Student: How can a binder cover a patch of hydrophobic helical side chains while also accommodating the polar loops and charges around it? That is the problem posed by this STAS-domain containing protein from Paludisphaera borealis.

Target: MSIATTTPDDPSGRCPVCGAVVVDAANRSCDGCGWLAWFSWEDLGDVQVLKPAGNLLHPEPLQKFLDAFTPRPGSRFVLNLADAQYISSAALAKLLTLRKRLLGQNARIVLRYVHPDLWEVFRVTRLDSYFEVED

Starting minibinder, 81 residues: MEEFIEILREAGFSDEEIRELMEEGYENEPLYVLILVIAIRRKRAREGEEDPEEEEKFNRKLRKYIEMFQEYIDYILNNDD

The predicted pose of the binder on its target:
Amino acid sequence: MSIATTTPDDPSGRCPVCGAVVVDAANRSCDGCGWLAWFSWEDLGDVQVLKPAGNLLHPEPLQKFLDAFTPRPGSRFVLNLADAQYISSAALAKLLTLRKRLLGQNARIVLRYVHPDLWEVFRVTRLDSYFEVED
Amino acid sequence: MEEFIEILREAGFSDEEIRELMEEGYENEPLYVLILVIAIRRKRAREGEEDPEEEEKFNRKLRKYIEMFQEYIDYILNNDD
């Protein structure tokens, strides 16, 4: 018997997106959905920060986040895109769903550190009217 | 399809990265193509190596992909998930 004997996980030991037990919290991975390996998350009460750990190629991580996410009414949700240069159309659809849920709770979504080439695509496609940018 | 792969190679993607994108079905991904076309155009402009025929060819492709993407976004915004 060692201190590594299995104990009930506390809330910090479960994936905030899917609720699965996180076996390797130091590795920041979730066997159920992979959420922890794809995003970092900070909840500061009236401000929430989601930071993807790279390009948003697949919609599944965002879908898993959406399945677990409850917007805080009146809050400011920051999407930090500093590590991203690309978002797929399918992942963008999930961001638009996230935007719709936030607006439905009188919350704001704000993008930060948007890569210039990505922002140009938003501008020429008129997506810039749907998202607020903050630097 | 070969045209999309060629665009990815010009942007510096490896064969392995291209293979992964094709397995996920991204070869028809208009937003990805738009980003790459814009990046290539900006690189050419910075280097001063613009061929008017090639620029017009890229502009025609860009307009086509912008139209396809705008139709996709309109569909998403006007329909439930």
């Amino acid at each position: 018997m060692s201190i590594a004997t299995t104990t009930p996980d506390d809330p910090s030991g479960r994936c905030p997106v899917c609720g699965a037990v996180v076996v390797d919290a130091a590795n920041r991975s979730c066997d159920g959905c992979g959420w922890l390996a794809w995003f970092s998350w900070e909840d500061l009460g009236d401000v929430q920060v989601l930071k993807p750990a790279g390009n948003l190629l697949h919609p599944e991580p965002l879908q898993k986040f959406l399945d677990a996410f409850t917007p805080r009414p009146g809050s400011r949700f920051v999407l930090n895109l500093a590590d991203a240069q690309y978002i797929s159309s399918a992942a963008l659809a999930k961001l638009l769903t996230l935007r719709k849920r936030l607006l439905g709770q009188n919350a704001r979504i704000v993008l930060r550190y948007v890569h210039p080439d990505l922002w140009e695509v938003f501008r020429v496609t008129r997506l810039d009217s749907y998202f607020e940018v903050e630097d | 399809m070969e045209e999309f792969i060629e665009i990815l190679r010009e942007a510096g993607f490896s064969d392995e990265e291209i293979r992964e994108l094709m397995e996920e079905g991204y070869e028809n991904e208009p937003l990805y193509v738009l980003i790459l076309v814009i990046a290539i155009r900006r690189k050419r402009a910075r280097e001063g190596e613009e061929d008017p025929e090639e620029e017009e060819k890229f502009n025609r492709k860009l307009r086509k992909y912008i139209e396809m993407f705008q139709e996709y976004i309109d569909y998403i915004l006007n329909n439930d998930d």

Tutor: Each trial mutates the best design so far, the template, and is compared with it. All structures and binding changes here are computed predictions, unconfirmed by measurement. Target residues are labelled as such; the others belong to the binder.

Student: Would the I35->Q variant bind the target more weakly than the starting design, or more strongly?

Tutor: More strongly, by prediction, so it becomes the template. In helix 3, isoleucine rests against target Y86 and V121. Glutamine keeps both, reaches target L118 and hydrogen-bonds to the backbone of target I87. Its amide probably satisfies a polar group that a hydrocarbon cannot.

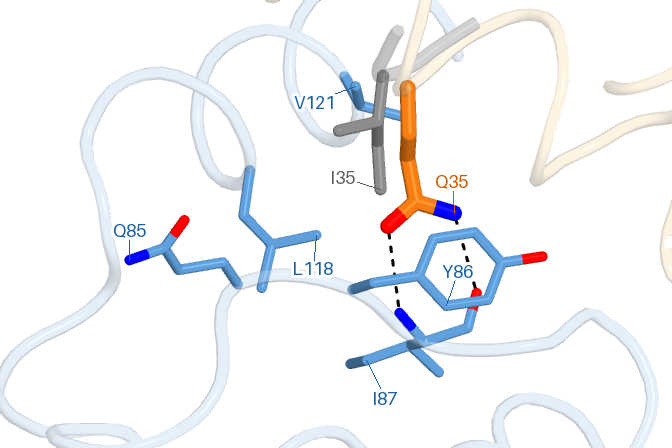
I35->Q near target Y86, I87, L118 and V121, with the old side chain gray, the new one orange and target residues blue. Here and below, any dashes link polar atoms that lie close in one sampled model; the discussion ignores those that don't recur across predictions.

Student: Pick the right word for binding with I73->V: stronger or weaker?

Tutor: Weaker, as modelled, so I73 stays. This helix 4 isoleucine meets target L127, while valine also touches target L96 and Y130. The added contacts do not explain the decline, though the shorter side chain may fit less snugly.

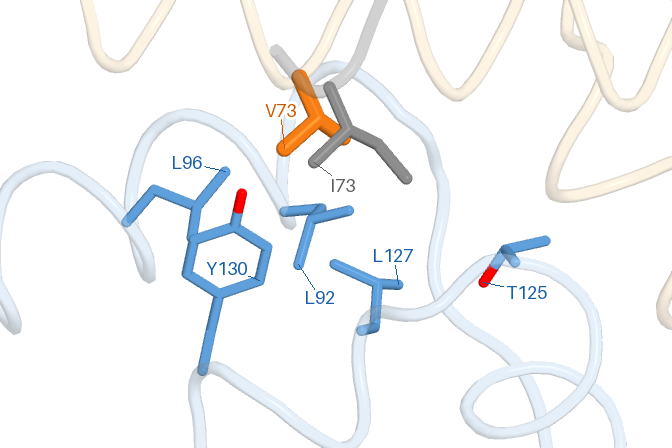
I73->V beside target L96, L127 and Y130.

Student: Suppose I say A39->P would impair recognition of the target. True?

Tutor: Not true; predicted recognition improves, and proline joins the template. Alanine in helix 3 only grazes target D117, whereas proline sits against it, and the backbone of L31 gains a hydrogen bond to target S89. Proline usually strains helices, but here it may adjust the helix's placement favorably.

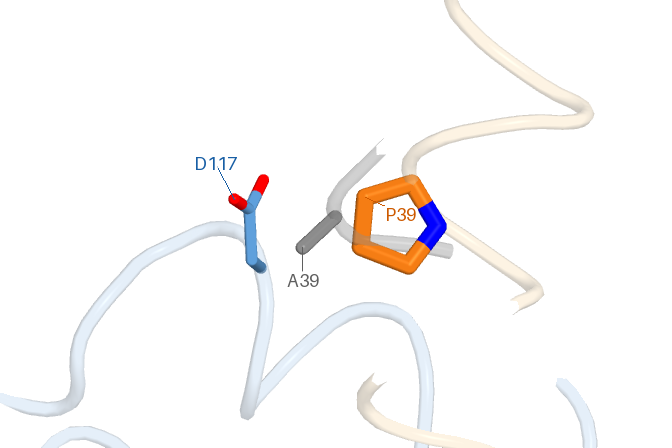
A39->P beside target D117.

Student: Is binding enhanced by L77->H?

Tutor: No, it is computed to be essentially unaltered, and L77 stays. Leucine in helix 4 touches target L96 and Y130; histidine keeps only the tyrosine, which I73 now also meets. This spot seems to tolerate some polarity.

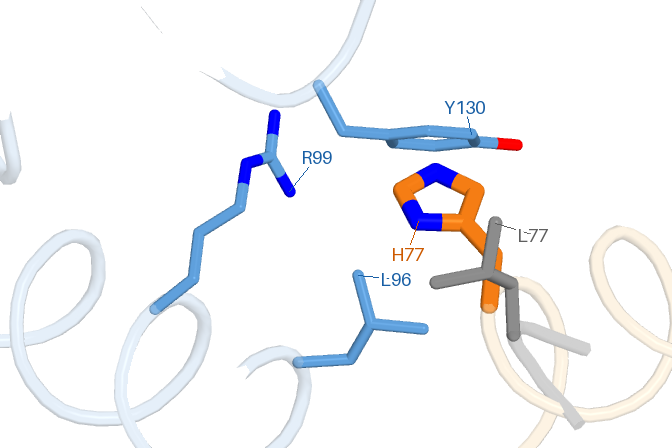
L77->H near target L96, R99 and Y130.

Student: Would Q35->D bind more weakly than the template, or more strongly?

Tutor: More weakly, the prediction says, so Q35 remains. Aspartate merely brushes target V121, losing glutamine's packing with target Y86 and L118 and its bond to the target I87 backbone. It is probably too short, and its charge costly to bury.

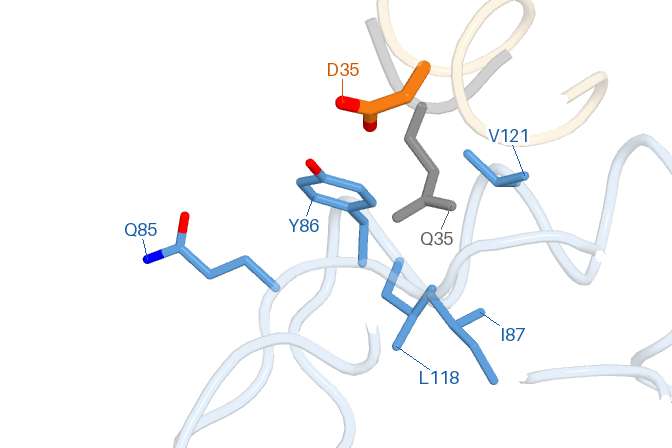
Q35->D near target Y86, I87, L118 and V121.

Student: Which word fits E29->Y/R42->Y: stronger or weaker?

Tutor: Weaker in the model, and neither is kept. Loop residue E29 hydrogen-bonds to the side chain and backbone of target S89, which tyrosine scarcely reaches. In helix 3, Y42 trades arginine's salt bridge with target D117 for packing and a hydrogen bond with target E120. Either loss could be responsible.

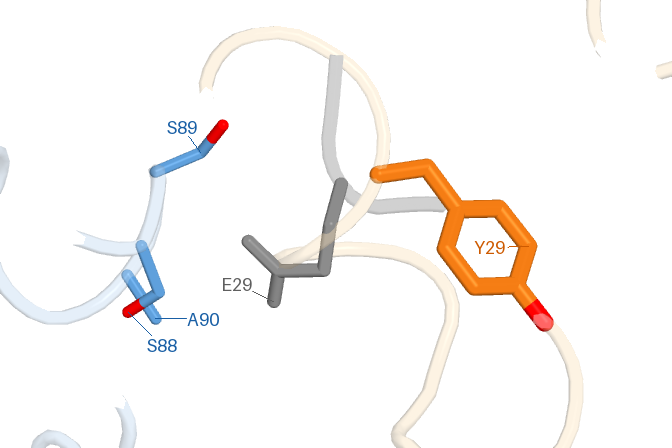
E29->Y beside target S88, S89 and A90.

Student: L31->N would impair recognition. True?

Tutor: True, predicted recognition is severely impaired, so L31 stays. From helix 3, leucine nestles against target I87, S89 and L92. The variant has no reliably modelled placement, so its contacts are unknown, but a polar amide plausibly suits this largely hydrophobic spot poorly.

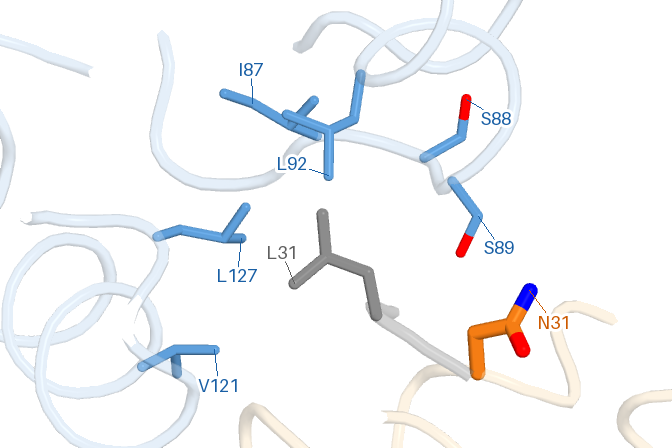
L31->N overlaid on the earlier design's pose, near target I87, S89 and L92.

Student: Does L31->A enhance binding?

Tutor: No, computed binding is greatly diminished, and the template stands. Alanine retains the backbone hydrogen bond and contact with target S89 but loses target I87 and L92, and some helix 4 contacts go too. That suggests leucine's nonpolar bulk matters in its own right.

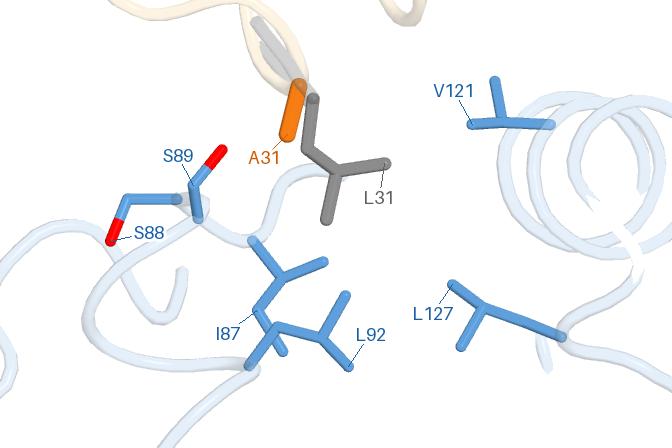
L31->A near target I87, S89 and L92.

Student: Would I66->W bind more weakly or more strongly?

Tutor: Probably neither; the predictions are roughly equal, so I66 stays. In helix 4, tryptophan keeps isoleucine's contact with target T125, hydrogen-bonds to its backbone and reaches target L127. However, F69 loses both those residues and Q70 loses its bond to that backbone, so the changes may cancel.

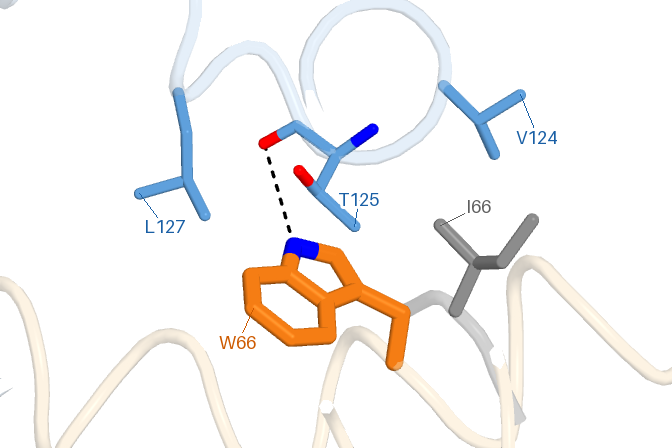
I66->W beside target V124, T125 and L127.

Student: Stronger or weaker for Q70->L/L77->V?

Tutor: Neither; modelled binding is about equal, and neither helix 4 mutation is adopted. L70 still touches target T125 but gives up glutamine's hydrogen bonds to that residue's backbone and to target R126. V77 keeps target Y130 but not L96. Those interactions may be dispensable, or offset by new packing of E29 and L31 against target S88.

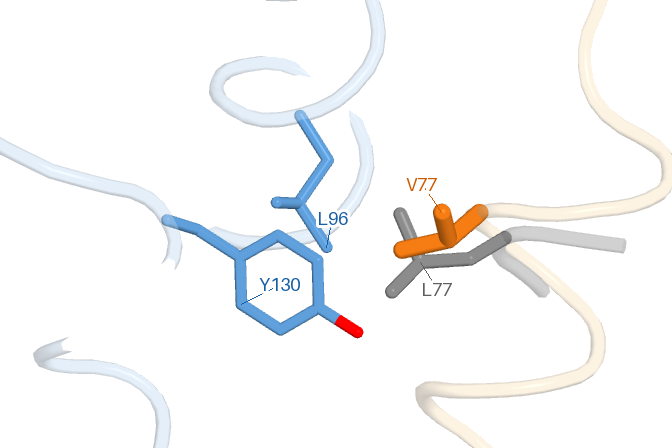
L77->V near target L96 and Y130.

Student: L31->Q/Y72->H would impair recognition. Is that true?

Tutor: True, by a large predicted margin, so both are dropped. In the template, L31 lies against target I87, S89 and L92, while Y72 in helix 4 only skims target S89. The variant cannot be placed with confidence. Earlier trials make losing leucine the likelier cause, though this pair does not isolate it.

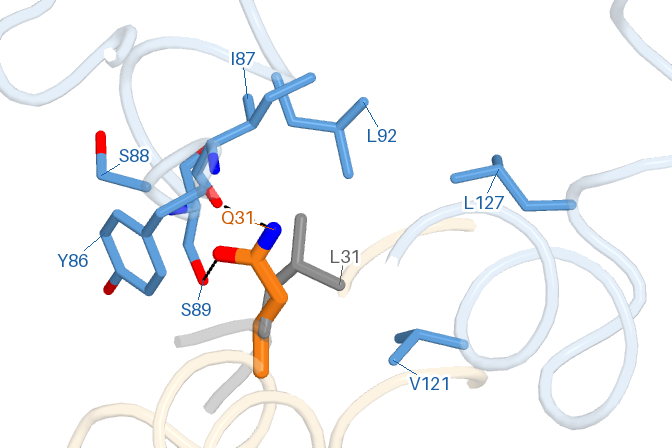
L31->Q near target I87, S89, L92 and V121.

Student: Is binding enhanced by I38->M?

Tutor: No, it is expected to be essentially unaltered, and I38 remains. Both side chains reach from helix 3 to target V121 and V124. Methionine adds target E120, but leaning on a charged residue apparently offers little.

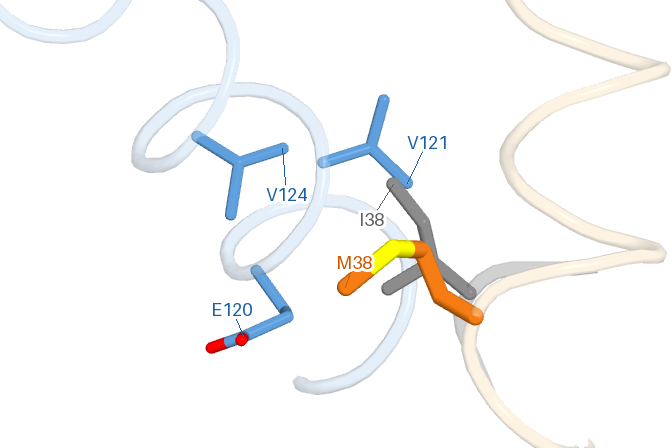
I38->M beside target E120, V121 and V124.

Student: Would E54->R/Y72->W bind more weakly than the template, or more strongly?

Tutor: More strongly, as computed, and both helix 4 mutations carry forward. Where tyrosine hardly meets target S89, tryptophan's larger ring covers target S89 and A93. E29 and L31 also gain packing against target S88. Position 54 has no persistent target contact either way, so tryptophan is the more obvious explanation, but its effect is not separated.

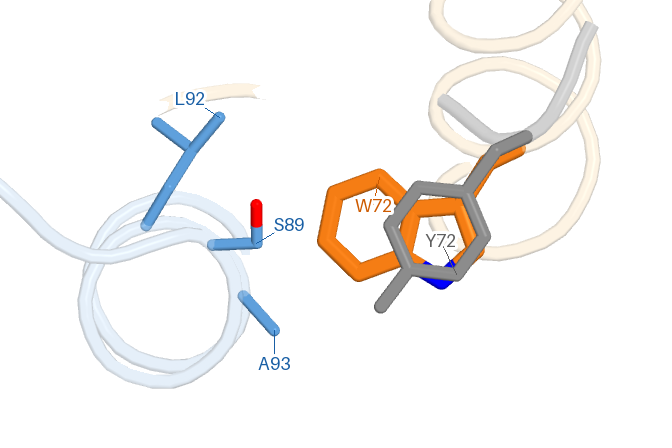
Y72->W near target S89, L92 and A93.

Student: Pick the word for Y32->L/D80->G: stronger or weaker?

Tutor: Stronger, by prediction, and both enter the template. In helix 3, tyrosine's contacts with target L57 and Y86 give way to leucine's with target S88. In the terminal loop, aspartate's salt bridge to target K100 becomes a hydrogen bond from glycine's backbone. Smaller residues may settle more easily, but these exchanges do not clearly explain the gain.

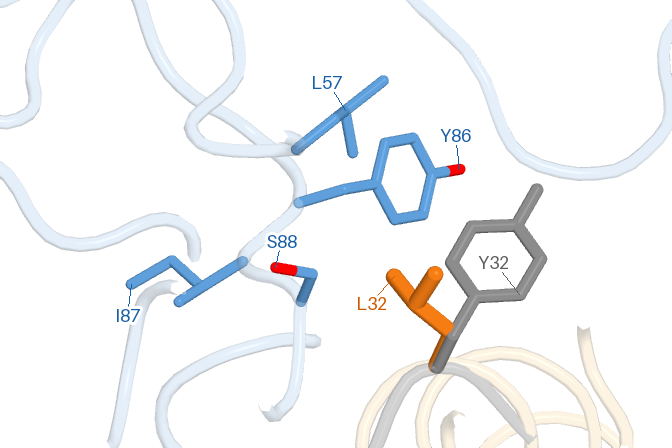
Y32->L near target L57, Y86 and S88, with the old binder overlaid on the new pose.

Student: F13->K would impair recognition. True?

Tutor: True, modelled recognition is impaired, so F13 stays. Neither residue at this loop position contacts the target steadily, so the interface offers no direct explanation. Phenylalanine may support the binder's own fold.

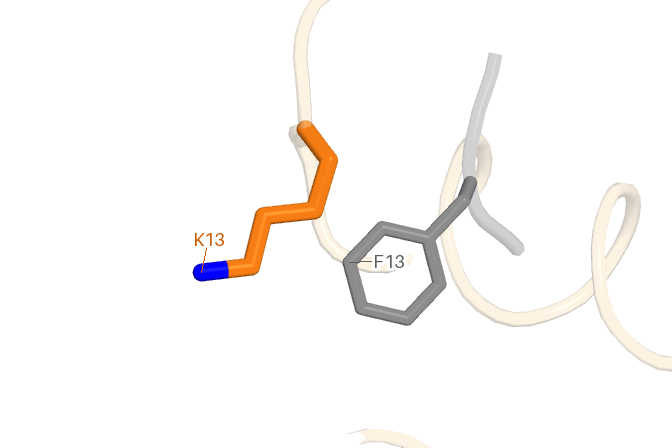
F13->K with the old binder overlaid on the new pose and no target residue close enough to draw.

Student: Does E29->W/L31->W enhance binding?

Tutor: No, predicted binding is sharply diminished, and neither is kept. W29 loses glutamate's hydrogen bonds to target S89. W31 reaches beyond leucine to target V121, F122 and L127 and bonds to the target I87 backbone, but its own backbone bond to target S89 disappears. L32, Q35 and I38 lose contacts too, so the big ring may crowd its neighbors, though either mutation could contribute.

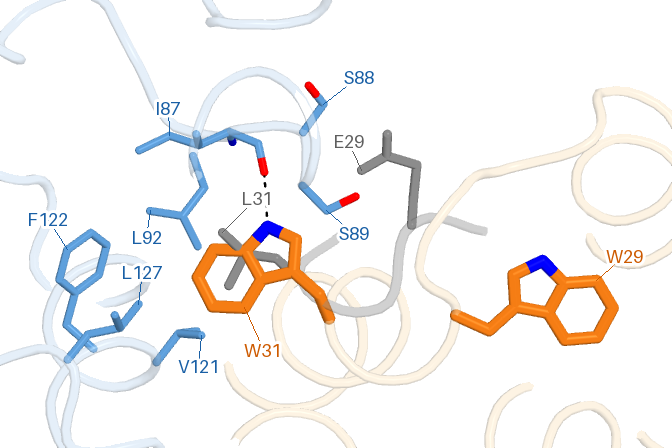
E29->W/L31->W near target I87, S89, L92, F122 and L127.

Student: Would Y26->R/Q70->E bind more weakly or more strongly?

Tutor: Far more weakly in the model, so the template stands. Loop residue Y26 has no stable target contact, whereas arginine bonds to the target L57 backbone. E70 swaps glutamine's hold on target T125 for a salt bridge with target R126. Meanwhile E29 loses packing with target S88 and S89, and L31 with target I87. The new polar links may pull the binder out of position.

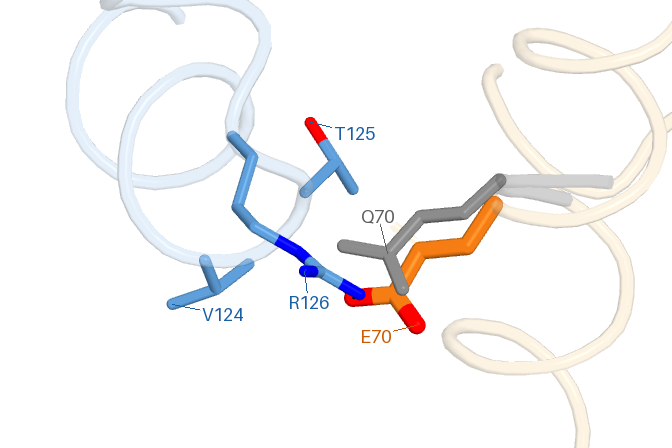
Q70->E beside target V124, T125 and R126.

Student: And L77->V alone: stronger or weaker?

Tutor: Neither; computed binding is about equal, and L77 is retained. Here valine touches target L96 and Y130 just as leucine does, again suggesting a tolerant position.

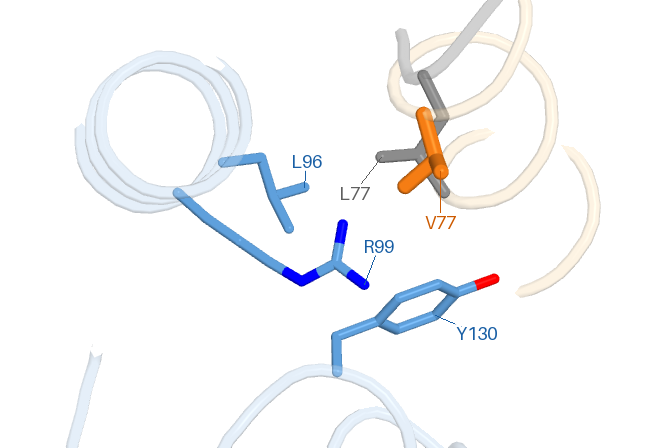
L77->V near target L96, R99 and Y130.

Student: Q35->V would impair recognition. True?

Tutor: True, as predicted by the modelling, so Q35 stays. Valine only brushes glutamine's partners, target Y86, L118 and V121, and its side chain cannot hydrogen-bond to target I87. Considering isoleucine and aspartate too, this position appears to want both reach and a neutral polar tip.

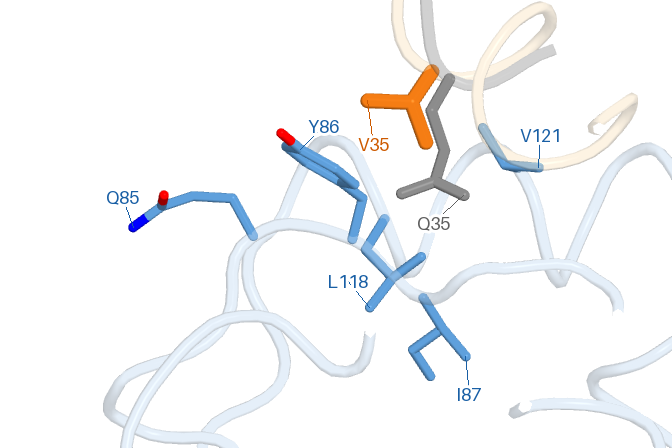
Q35->V near target Y86, I87, L118 and V121.

Student: Which design is best overall?

Tutor: The one carrying Y32->L/I35->Q/A39->P/E54->R/Y72->W/D80->G. It is predicted to bind far better than the start, with a confidently modelled interface.

Final sequence: MEEFIEILREAGFSDEEIRELMEEGYENEPLLVLQLVIPIRRKRAREGEEDPEREEKFNRKLRKYIEMFQEWIDYILNNGD

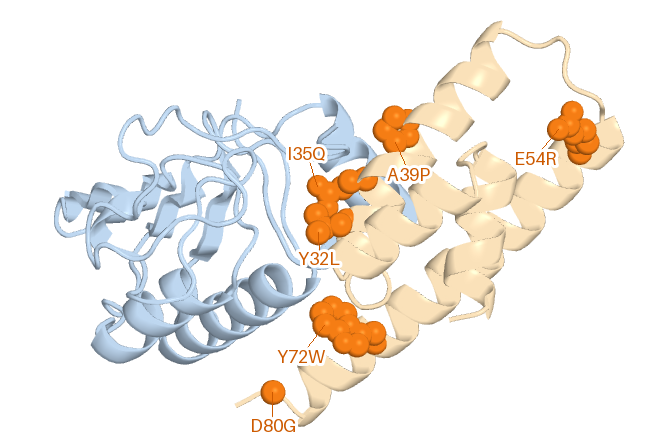
The final complex, with the target pale blue, the binder pale orange and side chains that differ from the start as orange spheres.

Student: So what does this target want from a binder?

Tutor: The predictions favor a close fit around target I87 to L92: leucine at 31 for hydrophobic packing, glutamine at 35 to reach the backbone, and probably glutamate at 29 to bond with target S89. They favor proline at 39 against target D117, with which R42 forms a salt bridge, and isoleucine over valine at 73, which joins F69 against target L127. W72 with R54, and L32 with G80, are supported only as pairs. Positions 38, 66 and 77 accept the alternatives tried without benefit.

They argue against shrinking L31 or making it polar, shortening Q35, and putting lysine at 13. From paired mutations only, they also discourage aromatics at 29 or 31, and R26 with E70. Above all, they disfavor gaining new contacts at the cost of the fit around target I87 and S89.